The target is a putative redox protein from Alphaproteobacteria, annotated as a regulator of disulfide bond formation. The site is a patch of beta strands and adjoining loops, where hydrophobic side chains lie among charged and polar ones.

The target sequence, which may be one domain of the protein: MTTADRELDVRGLQCPLPVLRARKILLSMRAGEVLCVLADDPMAAIDLPHFCHENGHLHLGLTHLDGAQLHRIRRGPDRT

The starting binder, an antibody Fv: VH: QITLKESGPTLVKPTQTLTLTCTVSGFSETIKLDHWIRQPPGKALEWLGVILNDGKTKYNAAFMSRLTITKDNSKNQVVLTMNNMDPVDTATYYCARLDMRIFTLAYWGQGTLVTVSS VL: DIQMTQSPSSLSASVGDRVTITCKASQDISKYLAWYQQKPGKAPKLLIYDADTRFTGVPDRFSGSGYGTDFTFTISSLQPEDIATYFCQQHDRLPFTFGQGTKLEIK

In silico complex, binder last:
């Protein structure tokens, strides 16, 4: 059984590192695959949706874990 | 293939401490969120708490004074400890794992009924 | 904590009927609502997440809709095996909270 196609735990990292790490992983993924990101920097809750919007990825959702957040990100189409 | 199974006593006396063990297998993910949830007879499910892969926990404030969740990664076990049991704590206790693609409780154990009575 | 209020508490319907159950959140949970089926003595089974998305293997007759605070679950044509209790759950934030359930029976 698999859950997310890729997983990234960036708790303890602060802006800009959560976004930079997510970007690197997403570039290695196929379009349509899902990345789960676990973060605890409050800025990640703003930065990750913004990054997805600017880079053609779909921010599927956010669940709040009381001091941390889980993000679902669908890798967007390859940009030509 | 993926299983969660609760084990532990089914009868507990008031004031005693309940200890339940959830054994988890068949998962390959590195981020793990394992939850304990209970259901009193005929009532809504109540979320008790969660433990993450690194041992950090979050508890429902209503229970946090007497609730501890721990894990043993070498045995793939998640343990619930609940102090000072009362007859109102009679419920079926479930462990469940969050599906990391949808962030919803997709995988549940069969549950174990714990009765608290004199 | 987010309170989930579900209605009706019980429902009796015939095979083939369209069944509708509602769930109301005490505050905005965006789309983050799930629906579960629970048969007696069994663990809950996830049917719908994100308000309207069917979980893997769930038949097309089960559907959901809504956003914000008001959500609806529908069985388009009731089957005999659909006898169960149905309940909603918000998955927007901890603590996860659940509706009190709707017991569905066949006439």

Binder residues are labelled VH or VL, and numbering runs sequentially along each chain instead of following an antibody scheme. All structures and changes in binding here come from computation, with nothing measured. Each variant is built on the running best and compared with it.

The binder bearing VH R101A/I102F is predicted to stick to the target better than the starting design. In CDR-H3, VH R101 lies against target T3, A4 and V34, while alanine keeps only T3. VH 102 just grazes target R72 with either side chain. A long, charged arginine may be a poor match for those small, uncharged neighbours, but neither swap is tested alone. Both carry forward.

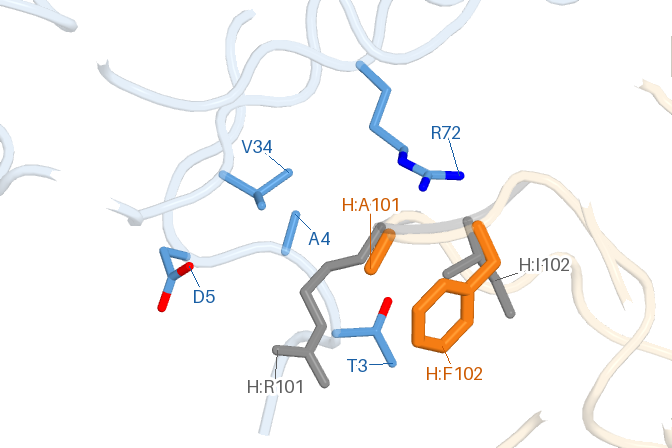
VH R101A/I102F near target T3, A4, V34 and R72, with old side chains in gray, new ones in orange and target residues in blue. Each close-up shows one of several predicted models, with close polar atoms joined by dashes; the text goes by what most predictions agree on, which may be fewer bonds.

Checked in silico, VH G26N looks like a wash. The CDR-H1 glycine only brushes target M1, and asparagine finds no lasting partner, so little is gained or lost. The running best stays as it is.

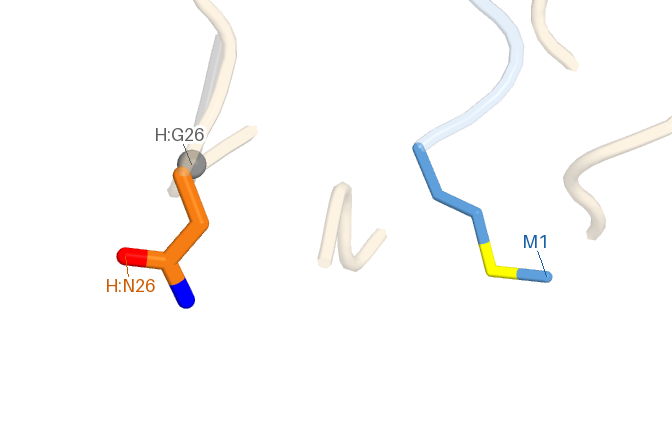
VH G26N beside target M1.

After VH M100F/VL L94W, the predicted affinity for the target is far lower. In the running best, VH M100 rests on target C36 and L70, and VL L94 in CDR-L3 rests on target L65. The variant cannot be placed on the target reliably. Bulky, rigid rings may not fit where these aliphatic side chains do, though either swap could be responsible.

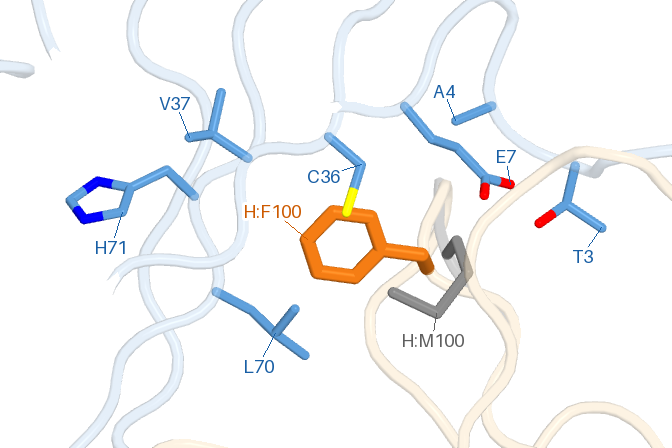
VH M100F laid onto the earlier design's pose, among target T3, E7, C36 and L70.

Against the running best, VL F96R likely loses on binding, and by a wide margin. VL F96 in CDR-L3 leans on target T63, and with arginine there the model finds no convincing arrangement. A plausible cause is the cost of putting a charge where a nonpolar ring sits against the target.

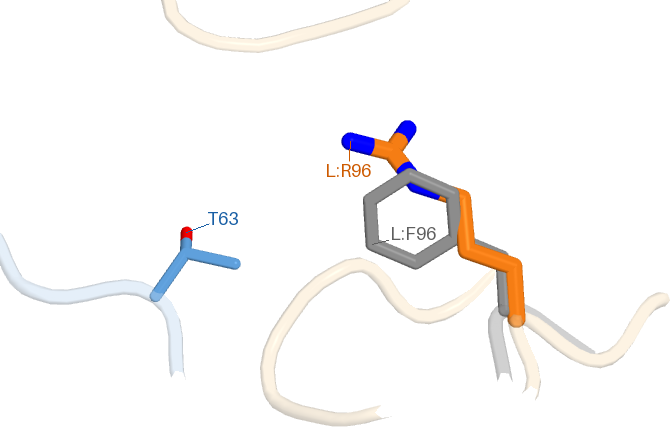
VL F96R laid onto the earlier design's pose, next to target T63.

In this model, VL H91G/L94A appears to leave the binder worse at binding the target. The backbone hydrogen bonds from these positions to target T63 and H64 survive, but alanine no longer reaches target L65. VH L33 also loses touch with that leucine, while VH K58 and VL F96 move against it. The new contacts apparently fail to compensate, and glycine may also loosen the loop.

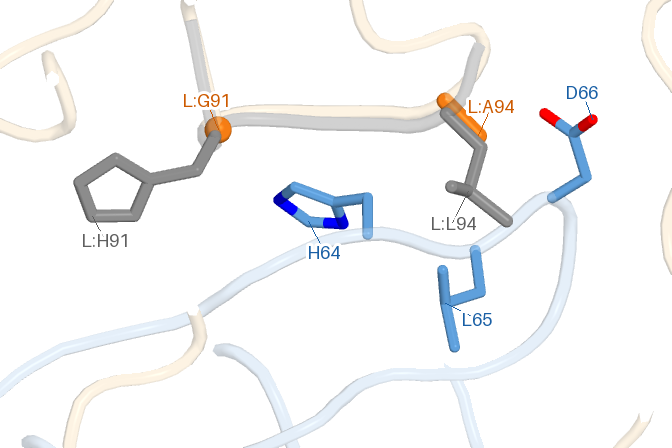
VL H91G/L94A with target H64, L65 and D66.

Predicted binding after VL Y49P/D50F is reduced. VL D50 in CDR-L2 forms a salt bridge with target R72, which phenylalanine merely skims. Proline at framework position VL 49 gives up a faint contact with the same arginine, and VL F96 comes off target T63, although VH L98 gains contact with target L70. The lost charge pair is a natural suspect, but proline could also distort the backbone.

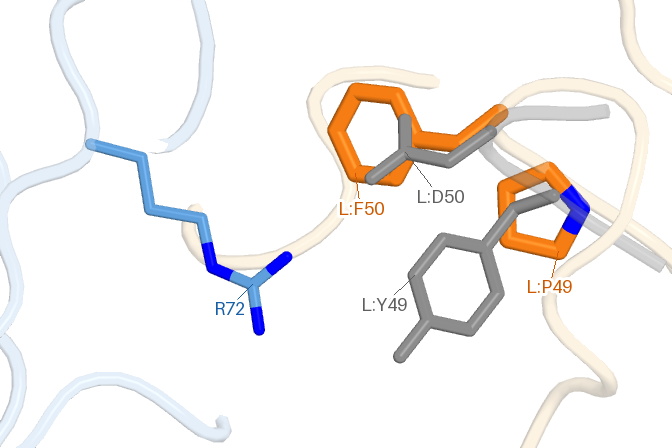
VL Y49P/D50F around target R72.

The binder bearing VH I31T/F102I is expected to hold the target less well than the running best. VH I31 in CDR-H1 lies across target E7, D9 and L38. The smaller, polar threonine trades that packing for another hydrogen bond to E7, and neighbouring VH T30 loses its backbone bond to that residue. VH 102, back to its original isoleucine, still makes only glancing contact. Lost CDR-H1 packing may explain the drop, though the swaps cannot be separated.

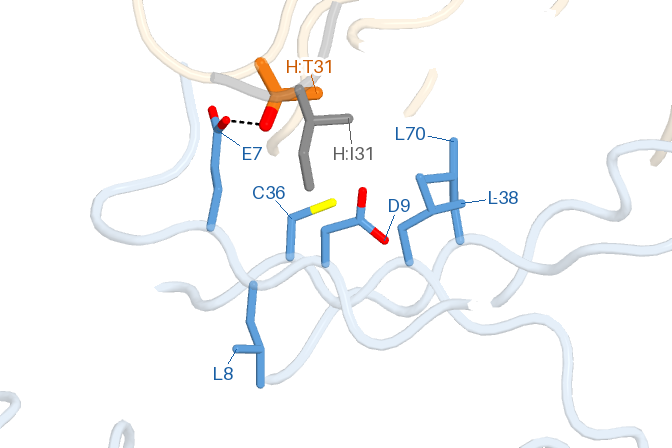
VH I31T with target E7, D9 and L38.

Checked in silico, VH L98I/D99E looks like a major downgrade. These CDR-H3 residues only lightly touch target L70 and T3 beforehand, yet the variant has no dependable bound structure. The contacts do not explain so large an effect from such conservative swaps. A change in loop shape is one possibility.

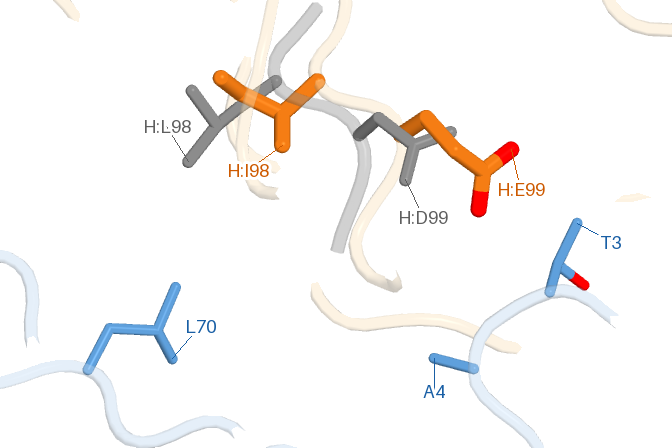
VH L98I/D99E near target T3, A4 and L70.

After VH D54Q, the computed affinity is much lower. VH D54 in CDR-H2 makes a salt bridge with target R11, and with glutamine the model no longer settles on a clear complex. Glutamine can form hydrogen bonds but has no negative charge. Since VH K56 also sits near target R11, the aspartate may both attract the arginine and offset repulsion from the lysine.

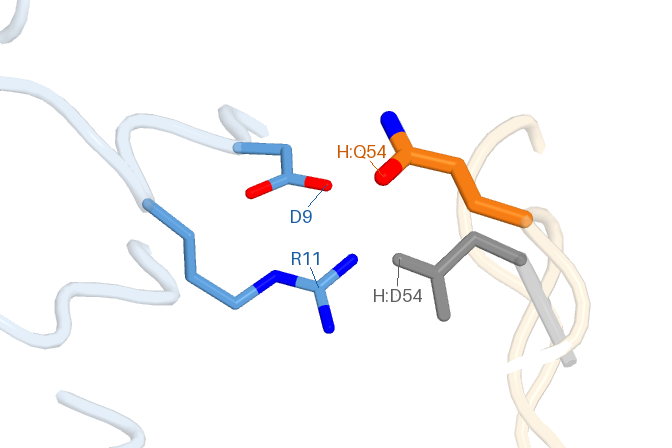
VH D54Q with target D9 and R11.

Against the running best, VH L98A/VL F96Y likely loses on predicted binding. Alanine gives up a slight contact with target L70, while tyrosine sits on target T63 as phenylalanine does. These small differences leave the cause unclear. The added hydroxyl may be poorly accommodated, or the shorter side chain may leave CDR-H3 less supported.

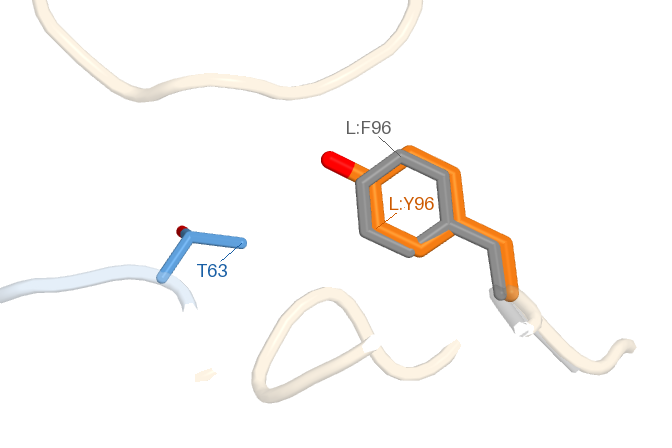
VL F96Y against target T63.

In this model, VH D99H appears to make the binder better at binding the target. Aspartate hardly reaches target T3, whereas histidine settles against it, taking over that contact from VH A101. The ring probably offers the threonine a broader surface and costs less to take out of water than a carboxylate. This swap joins the running best.

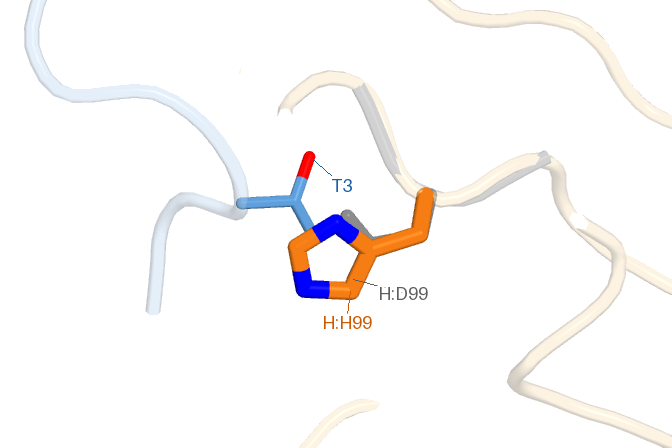
VH D99H beside target T3.

Modelled binding after VH A101V/VL Y32R is tentatively reduced. Valine keeps contact with target A4 and adds T3, plus a backbone hydrogen bond to target R72, but VH H99 loses target T3 and VH M100 loses target C36. In CDR-L1, arginine keeps the hydrogen bond to the target L62 backbone but lacks the tyrosine's packing against target G61, and VL K31 lets go of target L60. Valine may crowd its neighbours, or the flat ring may be missed.

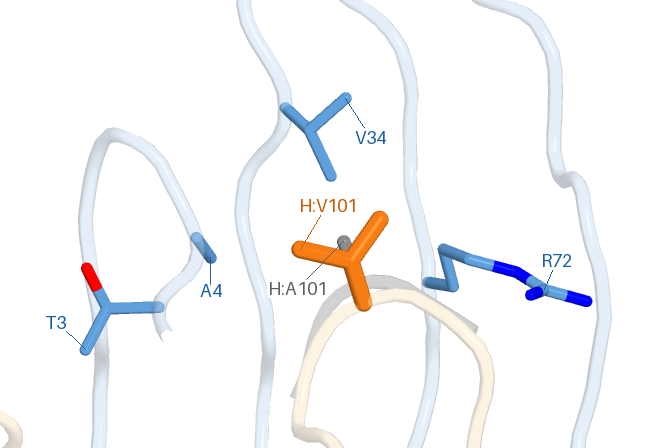
VH A101V among target T3, A4, V34 and R72.

The binder bearing VH G26W/E29S is predicted to stick about as well as the running best. Tryptophan makes no stable contact, like asparagine before it. Serine replaces the glutamate's fleeting contacts with target M1, T2, T3 and E7 by a hydrogen bond to E7. Both positions seem tolerant in this design, and neither swap is kept.

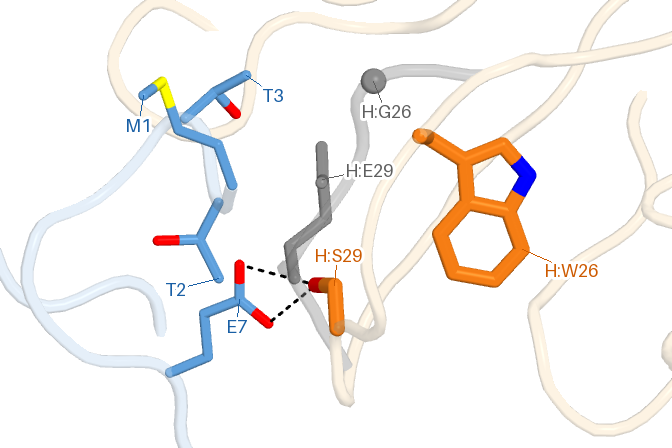
VH G26W/E29S with target M1, T2, T3 and E7.

Checked in silico, VH F102V/F103G looks like a major upgrade. VH F103 is nestled against target C36, T63, L70, H71 and R72, and glycine gives up all that packing. In exchange, the backbone of VH G103 hydrogen-bonds to target T63, and that of VH V102 to target R72. Hydrogen bonds also appear along the target's N-terminal backbone, from VH G26 to M1 and from VH E29 and H99 to T3, while VH L33 loses target L70.

Removing the rings plausibly lets CDR-H3 sit closer and the binder settle differently, so a side chain with extensive contacts can still be in the way. The credit belongs to the pair, and both swaps carry forward.

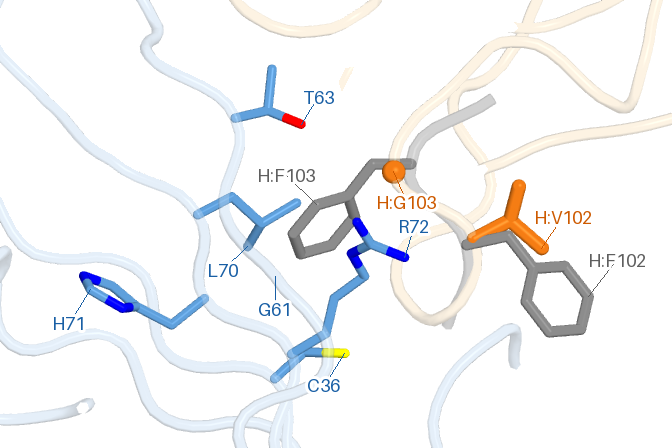
VH F102V/F103G with target C36, T63, L70, H71 and R72.

After VH E29Y/M100D, the predicted affinity is lower. VH M100 now spans target A4, E7, C36 and L70. Aspartate makes hydrogen bonds to target T3 and A4, but loses L70 and brings a negative charge close to E7. Tyrosine at VH 29 still touches target T3 but drops the glutamate's hydrogen bonds to it, and VH I2, G26 and S28 all release target M1. Either the charge in a partly hydrophobic spot or the looser N-terminus could outweigh the new contacts made by VH H99 and A101.

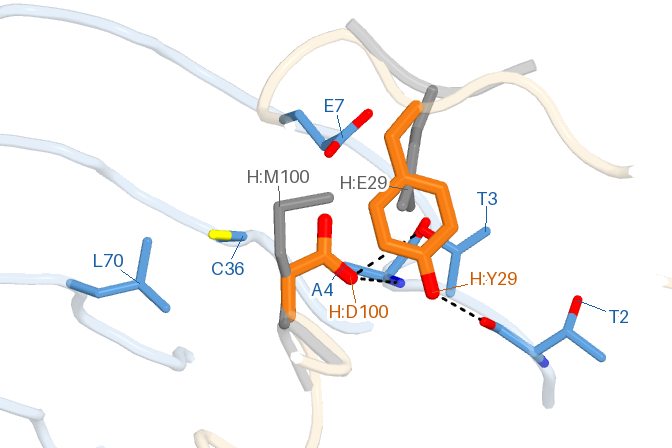
VH E29Y/M100D among target T3, A4, E7, C36 and L70.

Against the running best, VH E29D/VL Y32Q likely ties on computed binding. Aspartate reproduces the glutamate's contacts with target T2 and T3. Glutamine keeps the bond to the target L62 backbone and exchanges packing on target G61 for a hydrogen bond to target R72. Elsewhere, VH A101 gains a hydrogen bond while VH G103 and VL K31 lose theirs. The trades seem to cancel, and the running best is unchanged.

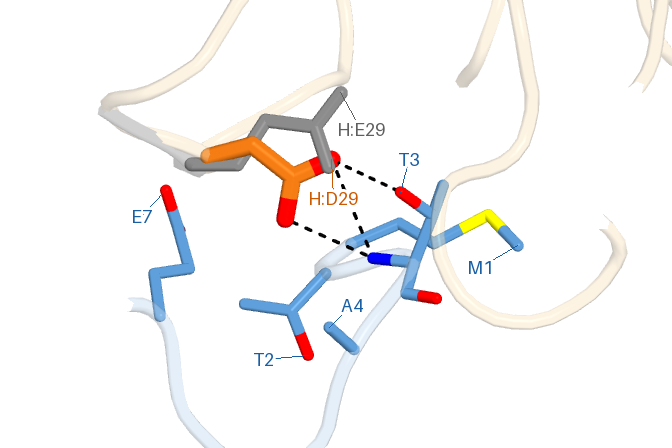
VH E29D near target T2, T3 and E7.

The best design overall carries VH D99H/R101A/I102V/F103G relative to the start, all in CDR-H3. It is predicted to bind far better than the starting design, with a confidently modelled interface.

Its sequence: VH: QITLKESGPTLVKPTQTLTLTCTVSGFSETIKLDHWIRQPPGKALEWLGVILNDGKTKYNAAFMSRLTITKDNSKNQVVLTMNNMDPVDTATYYCARLHMAVGTLAYWGQGTLVTVSS VL: DIQMTQSPSSLSASVGDRVTITCKASQDISKYLAWYQQKPGKAPKLLIYDADTRFTGVPDRFSGSGYGTDFTFTISSLQPEDIATYFCQQHDRLPFTFGQGTKLEIK

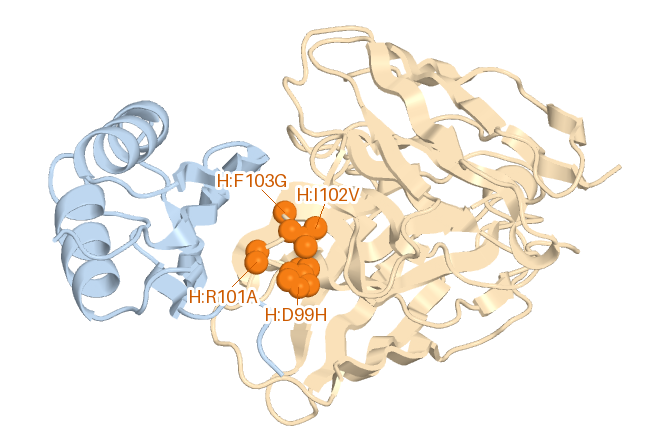
The whole final complex, with the target in pale blue, the binder in pale orange and side chains that differ from the start as orange spheres.

For this target, the predictions favor a CDR-H3 with little bulk at VH 101 to 103, where alanine, valine and glycine make backbone hydrogen bonds to target T3, R72 and T63. Next to them, they favor histidine at VH 99 against target T3 and a flexible, nonpolar methionine at VH 100 over target C36 and L70. CDR-H1 holds the target's N-terminal stretch, from M1 to E7, with many of its hydrogen bonds coming from the backbone.

Around that centre, the favored design keeps hydrophobic side chains at VH I31, VL L94 and VL F96, facing target L38, L65 and T63. It also keeps acids at VH D54 and VL D50, opposite target R11 and R72. The evidence is clearest for VH D54 and VL F96, each changed alone, while the others rest on paired swaps. There is some latitude at VH 26, VH 29 and VL 32, although VH 26 is varied only before its backbone engages target M1.

The predictions argue against neutralizing VH D54 or putting arginine at VL 96. More tentatively, they disfavor a ring or an acid at VH 100, a much larger or smaller side chain at VL 94, and swaps at VH L98, however light its contact with the target appears.